The target is the copper chaperone PCu(A)C from Pseudomonadota.

Target sequence: MKKLLIASLLTITASAWAQTVTVKVDGAWVRGTVATQKATGAFMRLTASAQSRLVSVSSPVAGVAEIHEMSMENDVMKMRQVDGLDLKANRATDLKPGGFHIMLMDLKAPLKGGDMVPMTLTFEDADKKTFTRDLTVPVTALGKGKMPNAQKPDMTKEMKPGEHSH

Starting minibinder sequence: QTEFEKEMLEKLKEYAKEEINEESLIKLLNKLMAKAPEKYKDYEILEVEVIDDKIINLFYKKDGKIKVASVKR

In silico complex, binder last:
């Protein structure tokens, strides 16, 4: 009698719970462009709940999107297109400058800071079944580079043009 | 290495030294190509990456292939 009750509990635990693979996306951003640029990069952190693979990216703002891997070999930067990016269960995988990233190409219009980019990520689970995540990704402003020091108080004559107010 | 690629590298060095900003870098390179469009028809400036505030990559297309110009800060 007691052994049959234990067997009933094991039957309940043998019931398969379908687990949906989820992919958490953190810190997604797209680099802004100037008017004549036709490409930019997209970056993010991905954390999958189970072993999976990012296999494609698309966006209506770009004609082509590719996954690229950057690496440093003997002080030489190398780049290659990859067919997919493996995501280990519950480990963050970074798409960042100098590593894996998404290159958005054949852009239909310039991307300005504050724009929002719709993006679809396609994944495969361990059984090769595909699933998707739809994102809306902010564009960061182009031109985070530093200006000449315009706040410099030195008012010497023969100053550089960038030191004069206009 | 072409004349344009040499100019590209020089401007990338100026950017790395903070003598110009990224918008100025991109605008200048596109302006140089626009001055001789037939000569530079196979070039396209793609994107800039900055790695750990130390390495700067400029991605460009030449003859349908993606290439990288790199400098260190």
């Amino acid at each position: 009698m007691k052994k049959l009750l234990i067997a009933s509990l094991l039957t309940i635990t043998a019931s398969a719970w379908a687990q949906t693979v989820t992919v958490k996306v953190d810190g997604a951003w797209v680099r802004g462009t100037v008017a004549t640029q036709k490409a930019t990069g997209a970056f993010m952190r991905l954390t999958a709940s189970a072993q999976s693979r990012l296999v494609s990216v698309s966006s209506p703002v770009a004609g082509v999107a590719e996954i690229h891997e950057m690496s440093m070999e003997n002080d030489v930067m190398k780049m290659r297109q990859v067919d997919g990016l493996d995501l280990k269960a519950n480990r963050a995988t970074d798409l960042k400058p100098g590593g894996f990233h998404i290159m958005l190409m054949d852009l239909k219009a310039p991307l300005k800071g504050g724009d929002m980019v719709p993006m679809t990520l396609t994944f495969e689970d361990a059984d090769k079944k595909t699933f998707t995540r739809d994102l809306t990704v902010p564009v960061t402003a182009l031109g985070k580079g530093k200006m000449p020091n315009a706040q410099k108080p030195d008012m010497t004559k023969e100053m550089k043009p960038g030191e004069h107010s206009h | 290495q072409t004349e344009f690629e040499k100019e590209m590298l020089e401007k990338l060095k100026e950017y790395a030294k903070e003598e110009i900003n990224e918008e100025s870098l991109i605008k200048l390179l596109n302006k140089l190509m626009a001055k001789a469009p037939e000569k530079y028809k196979d070039y396209e400036i793609l994107e800039v990456e900055v790695i750990d505030d130390k390495i700067i990559n400029l991605f460009y297309k030449k003859d349908g292939k993606i290439k990288v110009a790199s400098v260190k800060r």

All structures and binding effects described here are computed, and none has been measured.

The first candidate carries the binder mutations Ile51Val and Asp52Glu. Ile51, on strand 1, rests against target Pro97 and Gly98, while loop residue Asp52 has no steady partner. The pair ranks far better and becomes the template, the design on which subsequent candidates are built. Val51 keeps both contacts and Glu52 grazes target Lys146. The binder shifts, perhaps seating better with the smaller valine, but the contacts do not explain so large a gain.

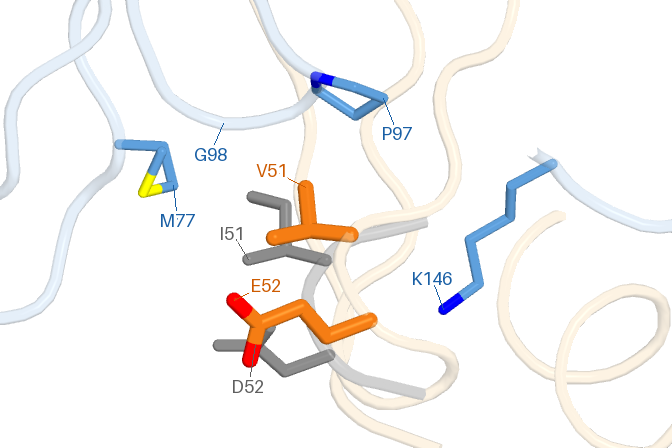
Ile51Val and Asp52Glu near target Pro97, Gly98 and Lys146, with old side chains gray, new ones orange and target residues blue. In every panel, a dashed line is a polar contact in that particular model; some don't hold up in repeat predictions, and the text doesn't count them.

Leu46Met and Glu47Tyr alter strand 1, and Val68Ile strand 3. Leu46 touches target Gln37 and Ala39, Glu47 hydrogen-bonds to the backbone of target Gly41, and Val68 meets target Met70, Met77 and Lys78. The calculation disfavors this candidate. Met46 and Ile68 reach additional target methionines, but Tyr47 loses the hydrogen bond, which may outweigh the extra packing.

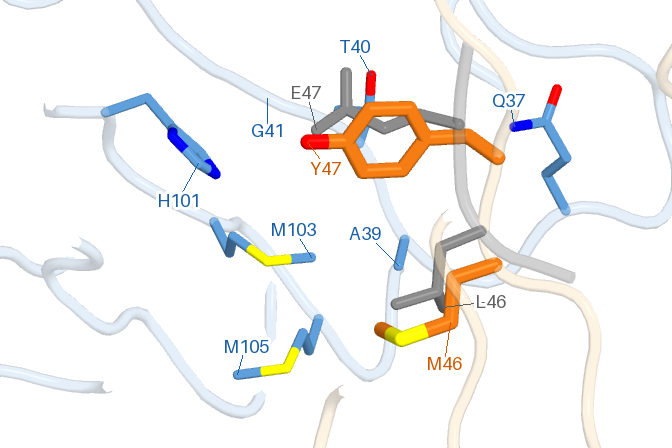
Glu47Tyr and Leu46Met near target Ala39, Gly41 and Met103, with the old binder laid onto the new pose.

Val48Trp, Val51Ile and Ile66Pro replace residues that touch target Arg31, Pro97 and Met79, respectively, the first through a backbone hydrogen bond. The candidate is predicted to bind far more weakly, and no reliable pose emerges. Proline lacks a backbone NH and may disrupt strand 3, although the bulky tryptophan could also be responsible.

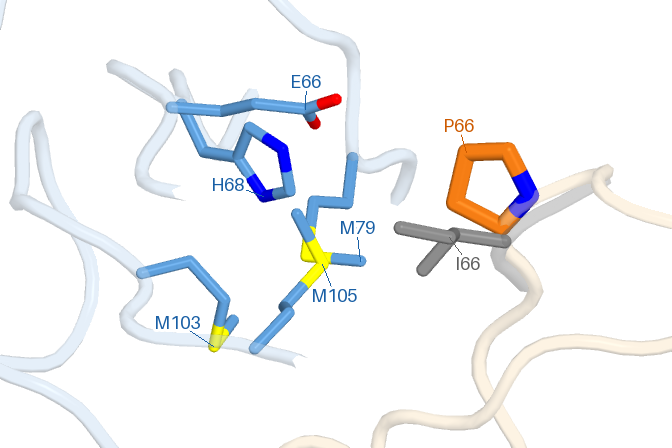
Ile66Pro with target His68, Met79 and Met105.

Glu47Asp and Glu49Asn shorten strand 1 side chains that hydrogen-bond to the target backbone at Gly41 and Gly98. A much weaker binder is expected. In a shifted pose, Asp47 forms a salt bridge with target Arg31, while Asn49 has no lasting contact. The shorter side chains probably cannot reach the original backbone partners.

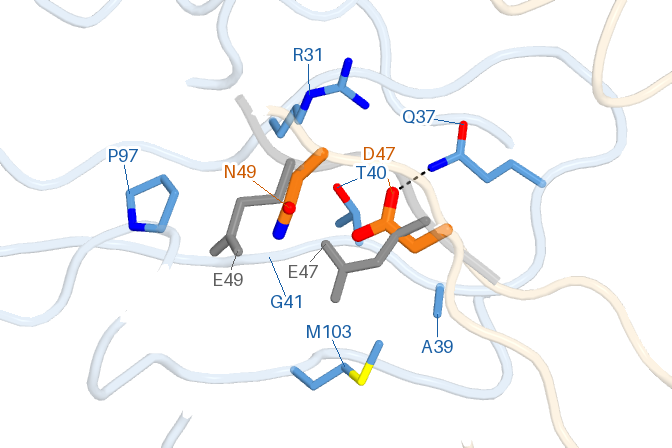
Glu47Asp and Glu49Asn with target Arg31, Gly41 and Pro97.

Glu49Arg, Val50Leu and Asp53Pro come next. Glu49 contacts target Pro97 and Gly98, Val50 brushes target Arg31, and loop residue Asp53 pairs with target Lys146. These mutations are strongly disfavored by the calculation, which cannot place the binder with confidence. Removing acids and adding arginine near positive target residues plausibly turns attraction into repulsion.

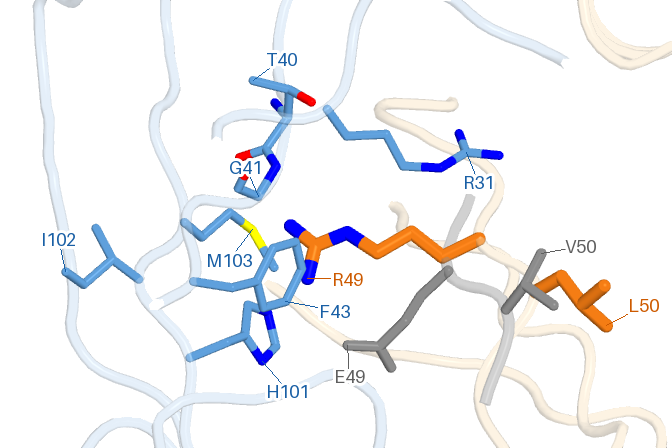
Glu49Arg and Val50Leu, laid onto the earlier pose, near target Arg31, Phe43 and His101.

Another candidate combines Leu29His in helix 2 with Glu47Met and Ile66Val. Leu29 has no steady partner, Glu47 contacts target Thr40, Gly41 and Met103, and Ile66 lies against target Met79 and Met105. It is predicted to bind more tightly and becomes the template. His29 reaches target Val34 and Leu142, Met47 keeps target Thr40, and Val66 adds target His68 and Met103. Broader packing in the shifted pose may repay the hydrogen bond lost at position 47.

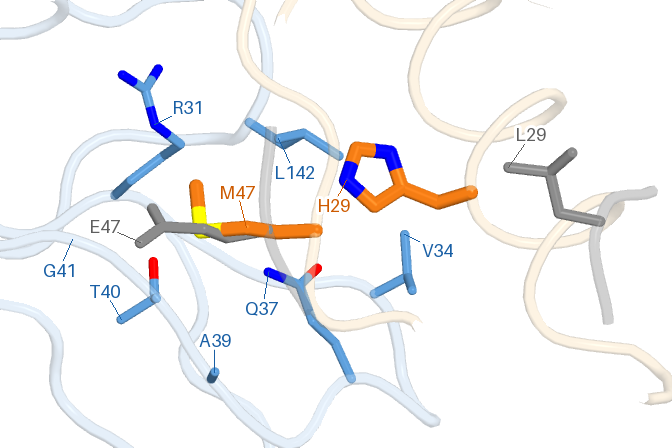
Glu47Met and Leu29His with target Val34, Thr40 and Leu142.

Ile26Leu, Met47Thr and Val68Tyr change the helix 2 contact with target Val34, the strand 1 contact with target Thr40, and the strand 3 contact with target Met70, Met77 and Met79. The result ranks far worse. Leu26 and Thr47 keep their partners, while Tyr68 hydrogen-bonds to the backbone of target Met77 but leaves Met70. Its ring may fit this patch less well than valine does.

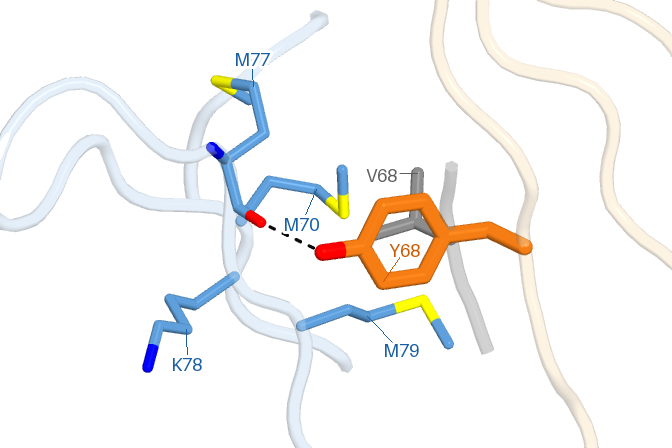
Val68Tyr with target Met70, Met77 and Met79.

Ile26Tyr, Met47Phe and Phe59Tyr are tested together. Ile26 touches target Val34, Met47 touches target Thr40, and Phe59, on strand 2, sits among target Met70, Met79, His101 and Met103. The set is predicted to destabilize the complex greatly. The new rings keep or extend their contacts, but binder Leu25 loses target Leu142 and binder Val66 loses target Met103, suggesting that added bulk displaces neighbors.

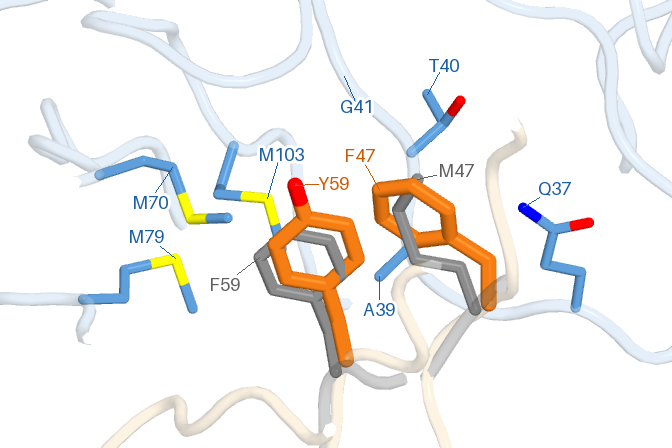
Met47Phe and Phe59Tyr with target Thr40, Met70, Met79 and Met103.

Asn30Ile replaces a helix 2 residue that skims target Val34, while Phe59Ile and Val66Tyr replace residues sharing target Met79 and Met103. The ranking is essentially unchanged, and the template stays. Ile30 finds no steady partner, Ile59 loses target His101 and Met103, and Tyr66 hydrogen-bonds to target Glu66. Gains and losses may cancel.

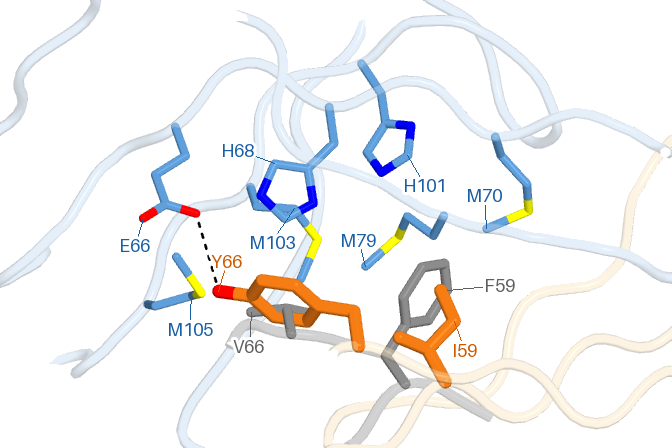
Val66Tyr and Phe59Ile with target Glu66, Met79, His101 and Met103.

Met33Arg and Glu44Ser accompany Phe59Tyr. Met33, in helix 2, leans on target Gln37, Glu44 on strand 1 grazes target Lys38, and Phe59 occupies the methionine patch. Far weaker binding is predicted. Arg33 hydrogen-bonds to the backbone of target Thr36 but approaches the positive Lys38, and Tyr59 loses target His101. Charge repulsion and a hydroxyl in nonpolar surroundings are both plausible costs.

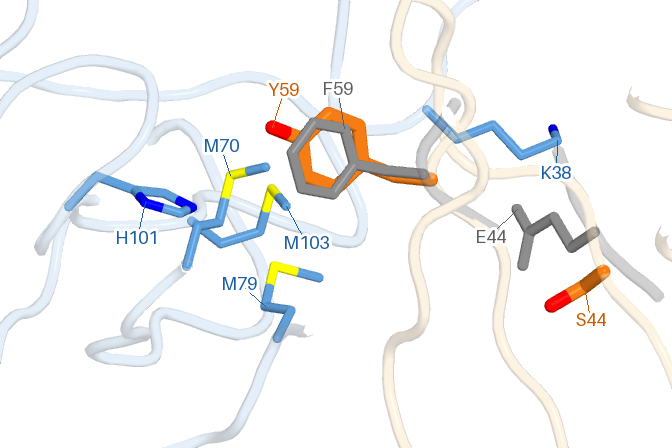
Phe59Tyr and Glu44Ser with target Lys38, Met79 and His101.

Leu46Phe, Met47Ala and Phe59Tyr alter the residues lying on target Ala39, Thr40 and the methionine patch, respectively. This candidate ranks much worse and has no dependable pose. Phenylalanine may crowd the target strand while alanine removes packing, but the effects cannot be separated.

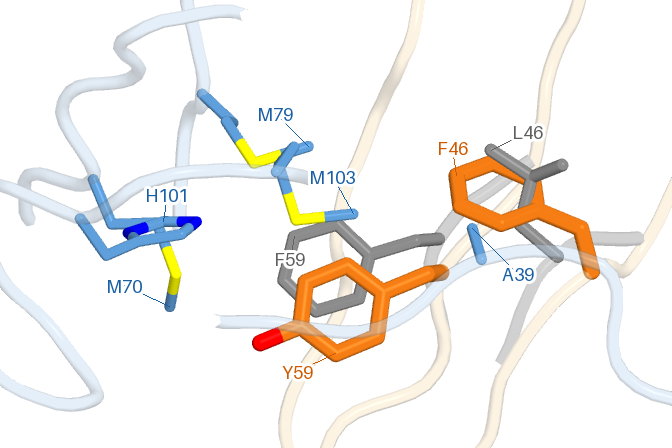
Phe59Tyr and Leu46Phe with target Ala39, Met70 and Met103.

Glu49Asp is combined with Ile55Val and Asn57Asp on strand 2. Glu49 now forms a salt bridge with target Arg31 and touches Pro97, Ile55 meets target Met72 and Met77, and Asn57 skirts target Met70 and Met77. The calculation strongly disfavors the combination. Asp49 keeps the salt bridge but loses target Pro97, and Val55 disengages, so reach appears to matter alongside charge.

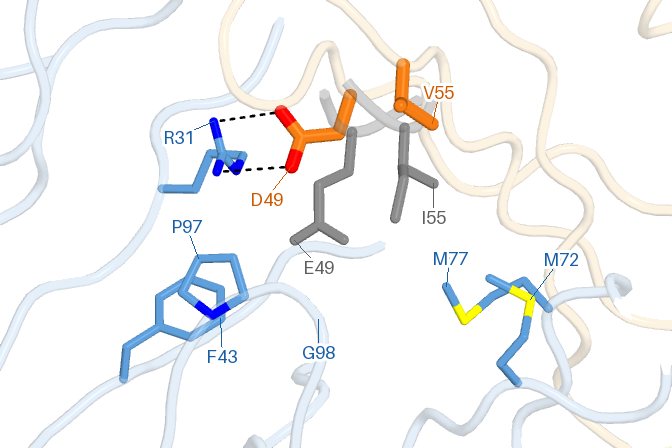
Glu49Asp and Ile55Val with target Arg31, Met72, Met77 and Pro97.

His29Leu reverts the residue touching target Val34 and Leu142, and Lys67Tyr replaces a strand 3 residue that brushes target Met79. Predicted binding is about the same, and the template is retained. Neither new side chain makes steady contact, but the pose shifts and binder Glu22 pairs with target Arg31, possibly compensating.

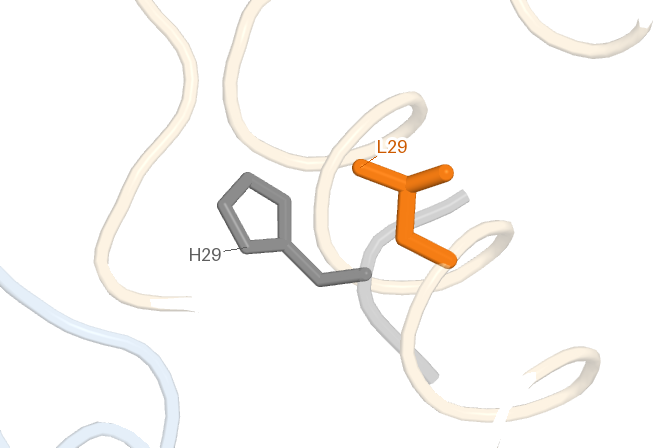
His29Leu, with the old binder laid onto the new pose and no target residue close enough to draw.

Val51Glu, Asn57Gln and Lys67Tyr follow. Val51 rests on target Pro97, while Asn57 and Lys67 only graze target methionines. The candidate is expected to be a weaker binder. Gln57 and Tyr67 remain peripheral, Glu51 gains a salt bridge with target Arg31, and binder Glu49 loses target Pro97. The neighboring glutamates may compete for the same arginine.

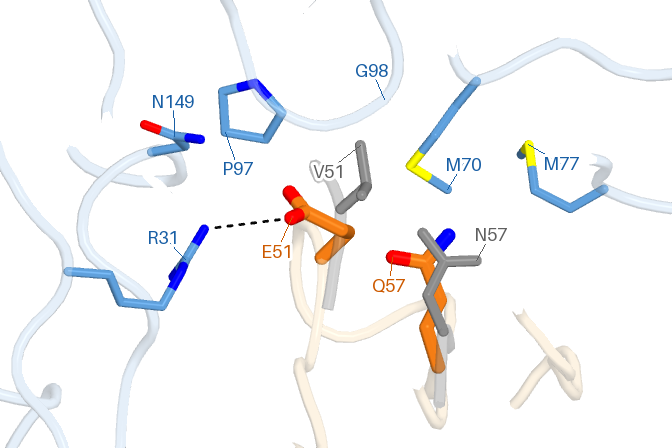
Val51Glu and Asn57Gln with target Arg31, Met70, Met77 and Pro97.

Leu25Phe changes a helix 2 contact with target Leu142, while Phe59Trp and Val66Ala change residues on the methionine patch. Substantial destabilization of the complex is predicted. Phe25 adds target Val34 and Gln37, and Trp59 keeps its partners, but Ala66 loses target Met103 and Met105 and scarcely reaches His68 and Met79. Larger rings elsewhere apparently cannot replace that packing.

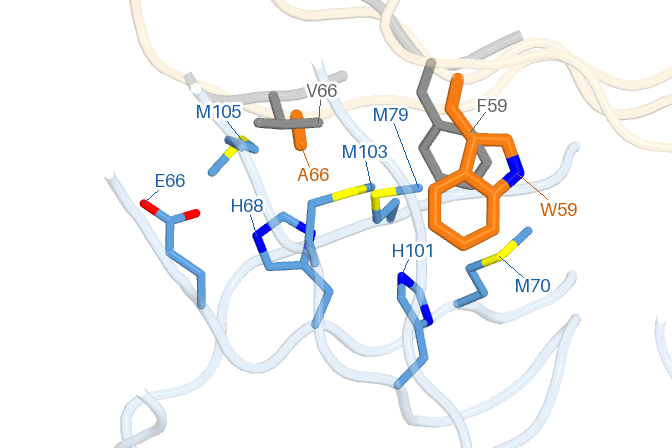
Phe59Trp and Val66Ala with target His68, Met79, Met103 and Met105.

His29Trp, Glu49Phe and Ser70Leu replace partners of target Val34, Arg31 and Met77, respectively. The candidate ranks far worse than the template. Trp29 disengages, Leu70 on strand 3 makes only glancing contact, and Phe49 lies against target Arg31, Pro97 and Met147. The missing salt bridge at position 49 probably contributes, even though binder Glu22 picks up the arginine.

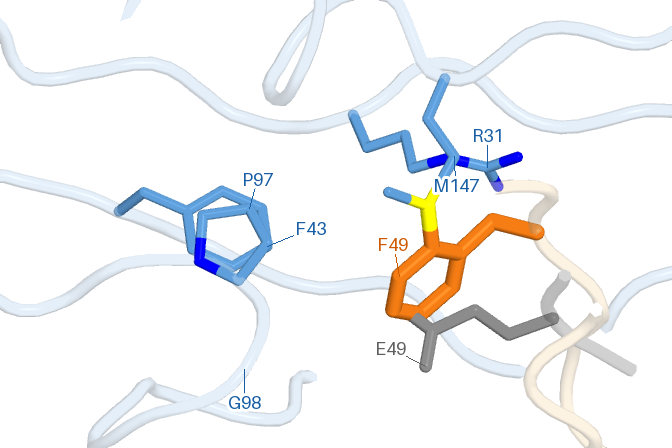
Glu49Phe with target Arg31, Pro97 and Met147.

Glu22Arg, Glu44Gly and Glu49Lys each replace an acid. Glu22, in helix 2, skims the target around Leu142, Glu44 brushes target Lys38, and Glu49 pairs with target Arg31. Binding is predicted to be much weaker, and the pose is unresolved. Lys49 would face a like charge, and glycine may loosen strand 1.

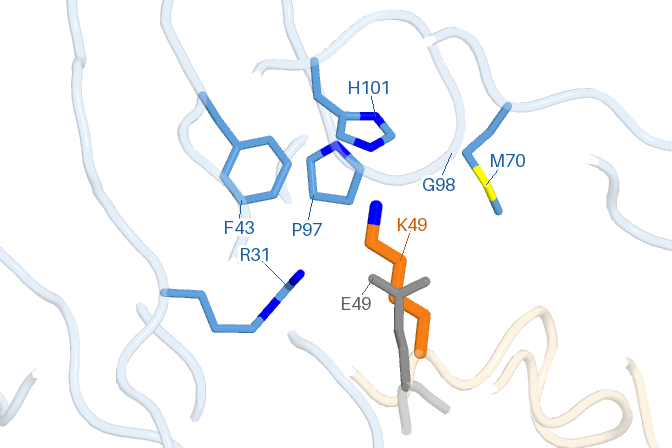
Glu49Lys with target Arg31, Phe43 and Pro97.

Ile26Leu is tried with Pro37Glu in helix 2 and Ala69Val on strand 3. Of the old residues, only Ile26 steadily touches the target, at Val34. The calculation favors this candidate, which becomes the template. Leu26 keeps that contact, while Glu37 and Val69 stay off the interface. As the pose shifts, binder Asn30 hydrogen-bonds to target Thr36. Because Ile26Leu also appears in a strongly disfavored candidate, the gain may depend on its companions, perhaps through a steadier fold.

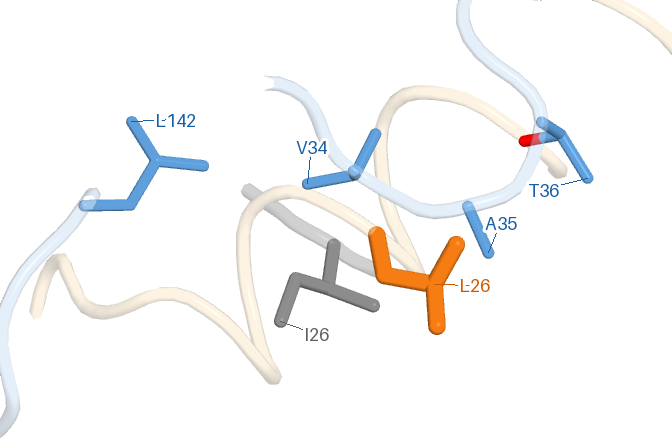
Ile26Leu with target Val34, Thr36 and Leu142.

Glu22Leu, Leu46Phe and Glu52His replace residues that touch target Leu142, Ala39 and, lightly, Asn149. The candidate is expected to be a far weaker binder and cannot be placed reliably. Both candidates containing Phe46 share this fate, hinting at limited room there, although neither isolates the mutation.

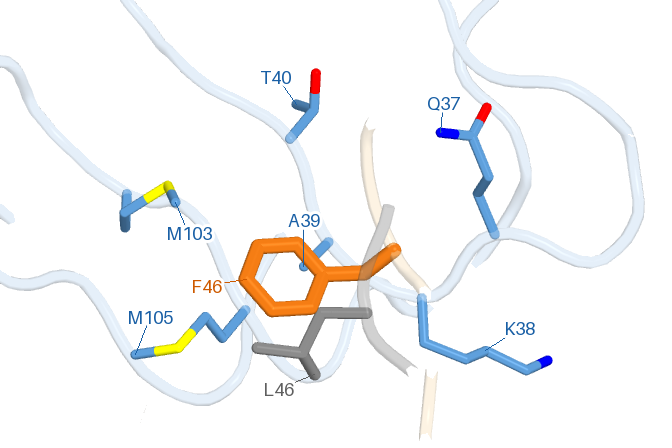
Leu46Phe with target Gln37, Ala39 and Met105.

The best design carries Ile26Leu, Leu29His, Pro37Glu, Glu47Met, Ile51Val, Asp52Glu, Ile66Val and Ala69Val. It ranks far better than the starting design, and its interface is predicted with confidence.

Final sequence: QTEFEKEMLEKLKEYAKEEINEESLLKLHNKLMAKAEEKYKDYEILMVEVVEDKIINLFYKKDGKVKVVSVKR

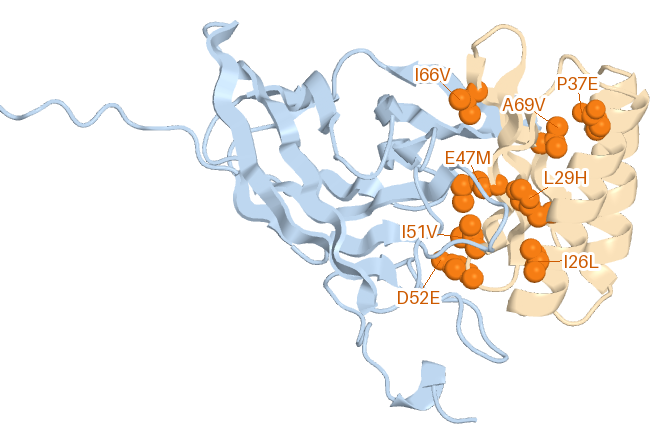
The final complex, with the target pale blue, the binder pale orange and side chains that differ from the start as orange spheres.

Because mutations are always tested in groups, preferences at single positions are inferences. The predictions favor a binder sheet that covers the target's methionine-rich face (Met70, Met77, Met79, Met103 and Met105) with nonpolar side chains, here binder Phe59, Val66 and Val68. Isoleucine at 59 with tyrosine at 66 is tolerated. On strand 1, they favor Leu46 against target Ala39, flexible Met47 against target Thr40, compact Val51 against target Pro97 and, most consistently, Glu49, which has the length and charge to suit the site beside target Arg31. From helix 2, Leu26 packs against target Val34, while His29 and Asn30 hydrogen-bond to target Thr36.

The predictions disfavor candidates that replace binder Glu49, bring positive charge near target Arg31 or Lys38, or put proline or alanine at binder position 66. The same holds for aromatic rings at binder positions 46 to 48 or 68, and for tyrosine or tryptophan at 59. Side chains sized to preserve their neighbors' packing generally fare better in the calculation than larger ones that simply touch more of the target.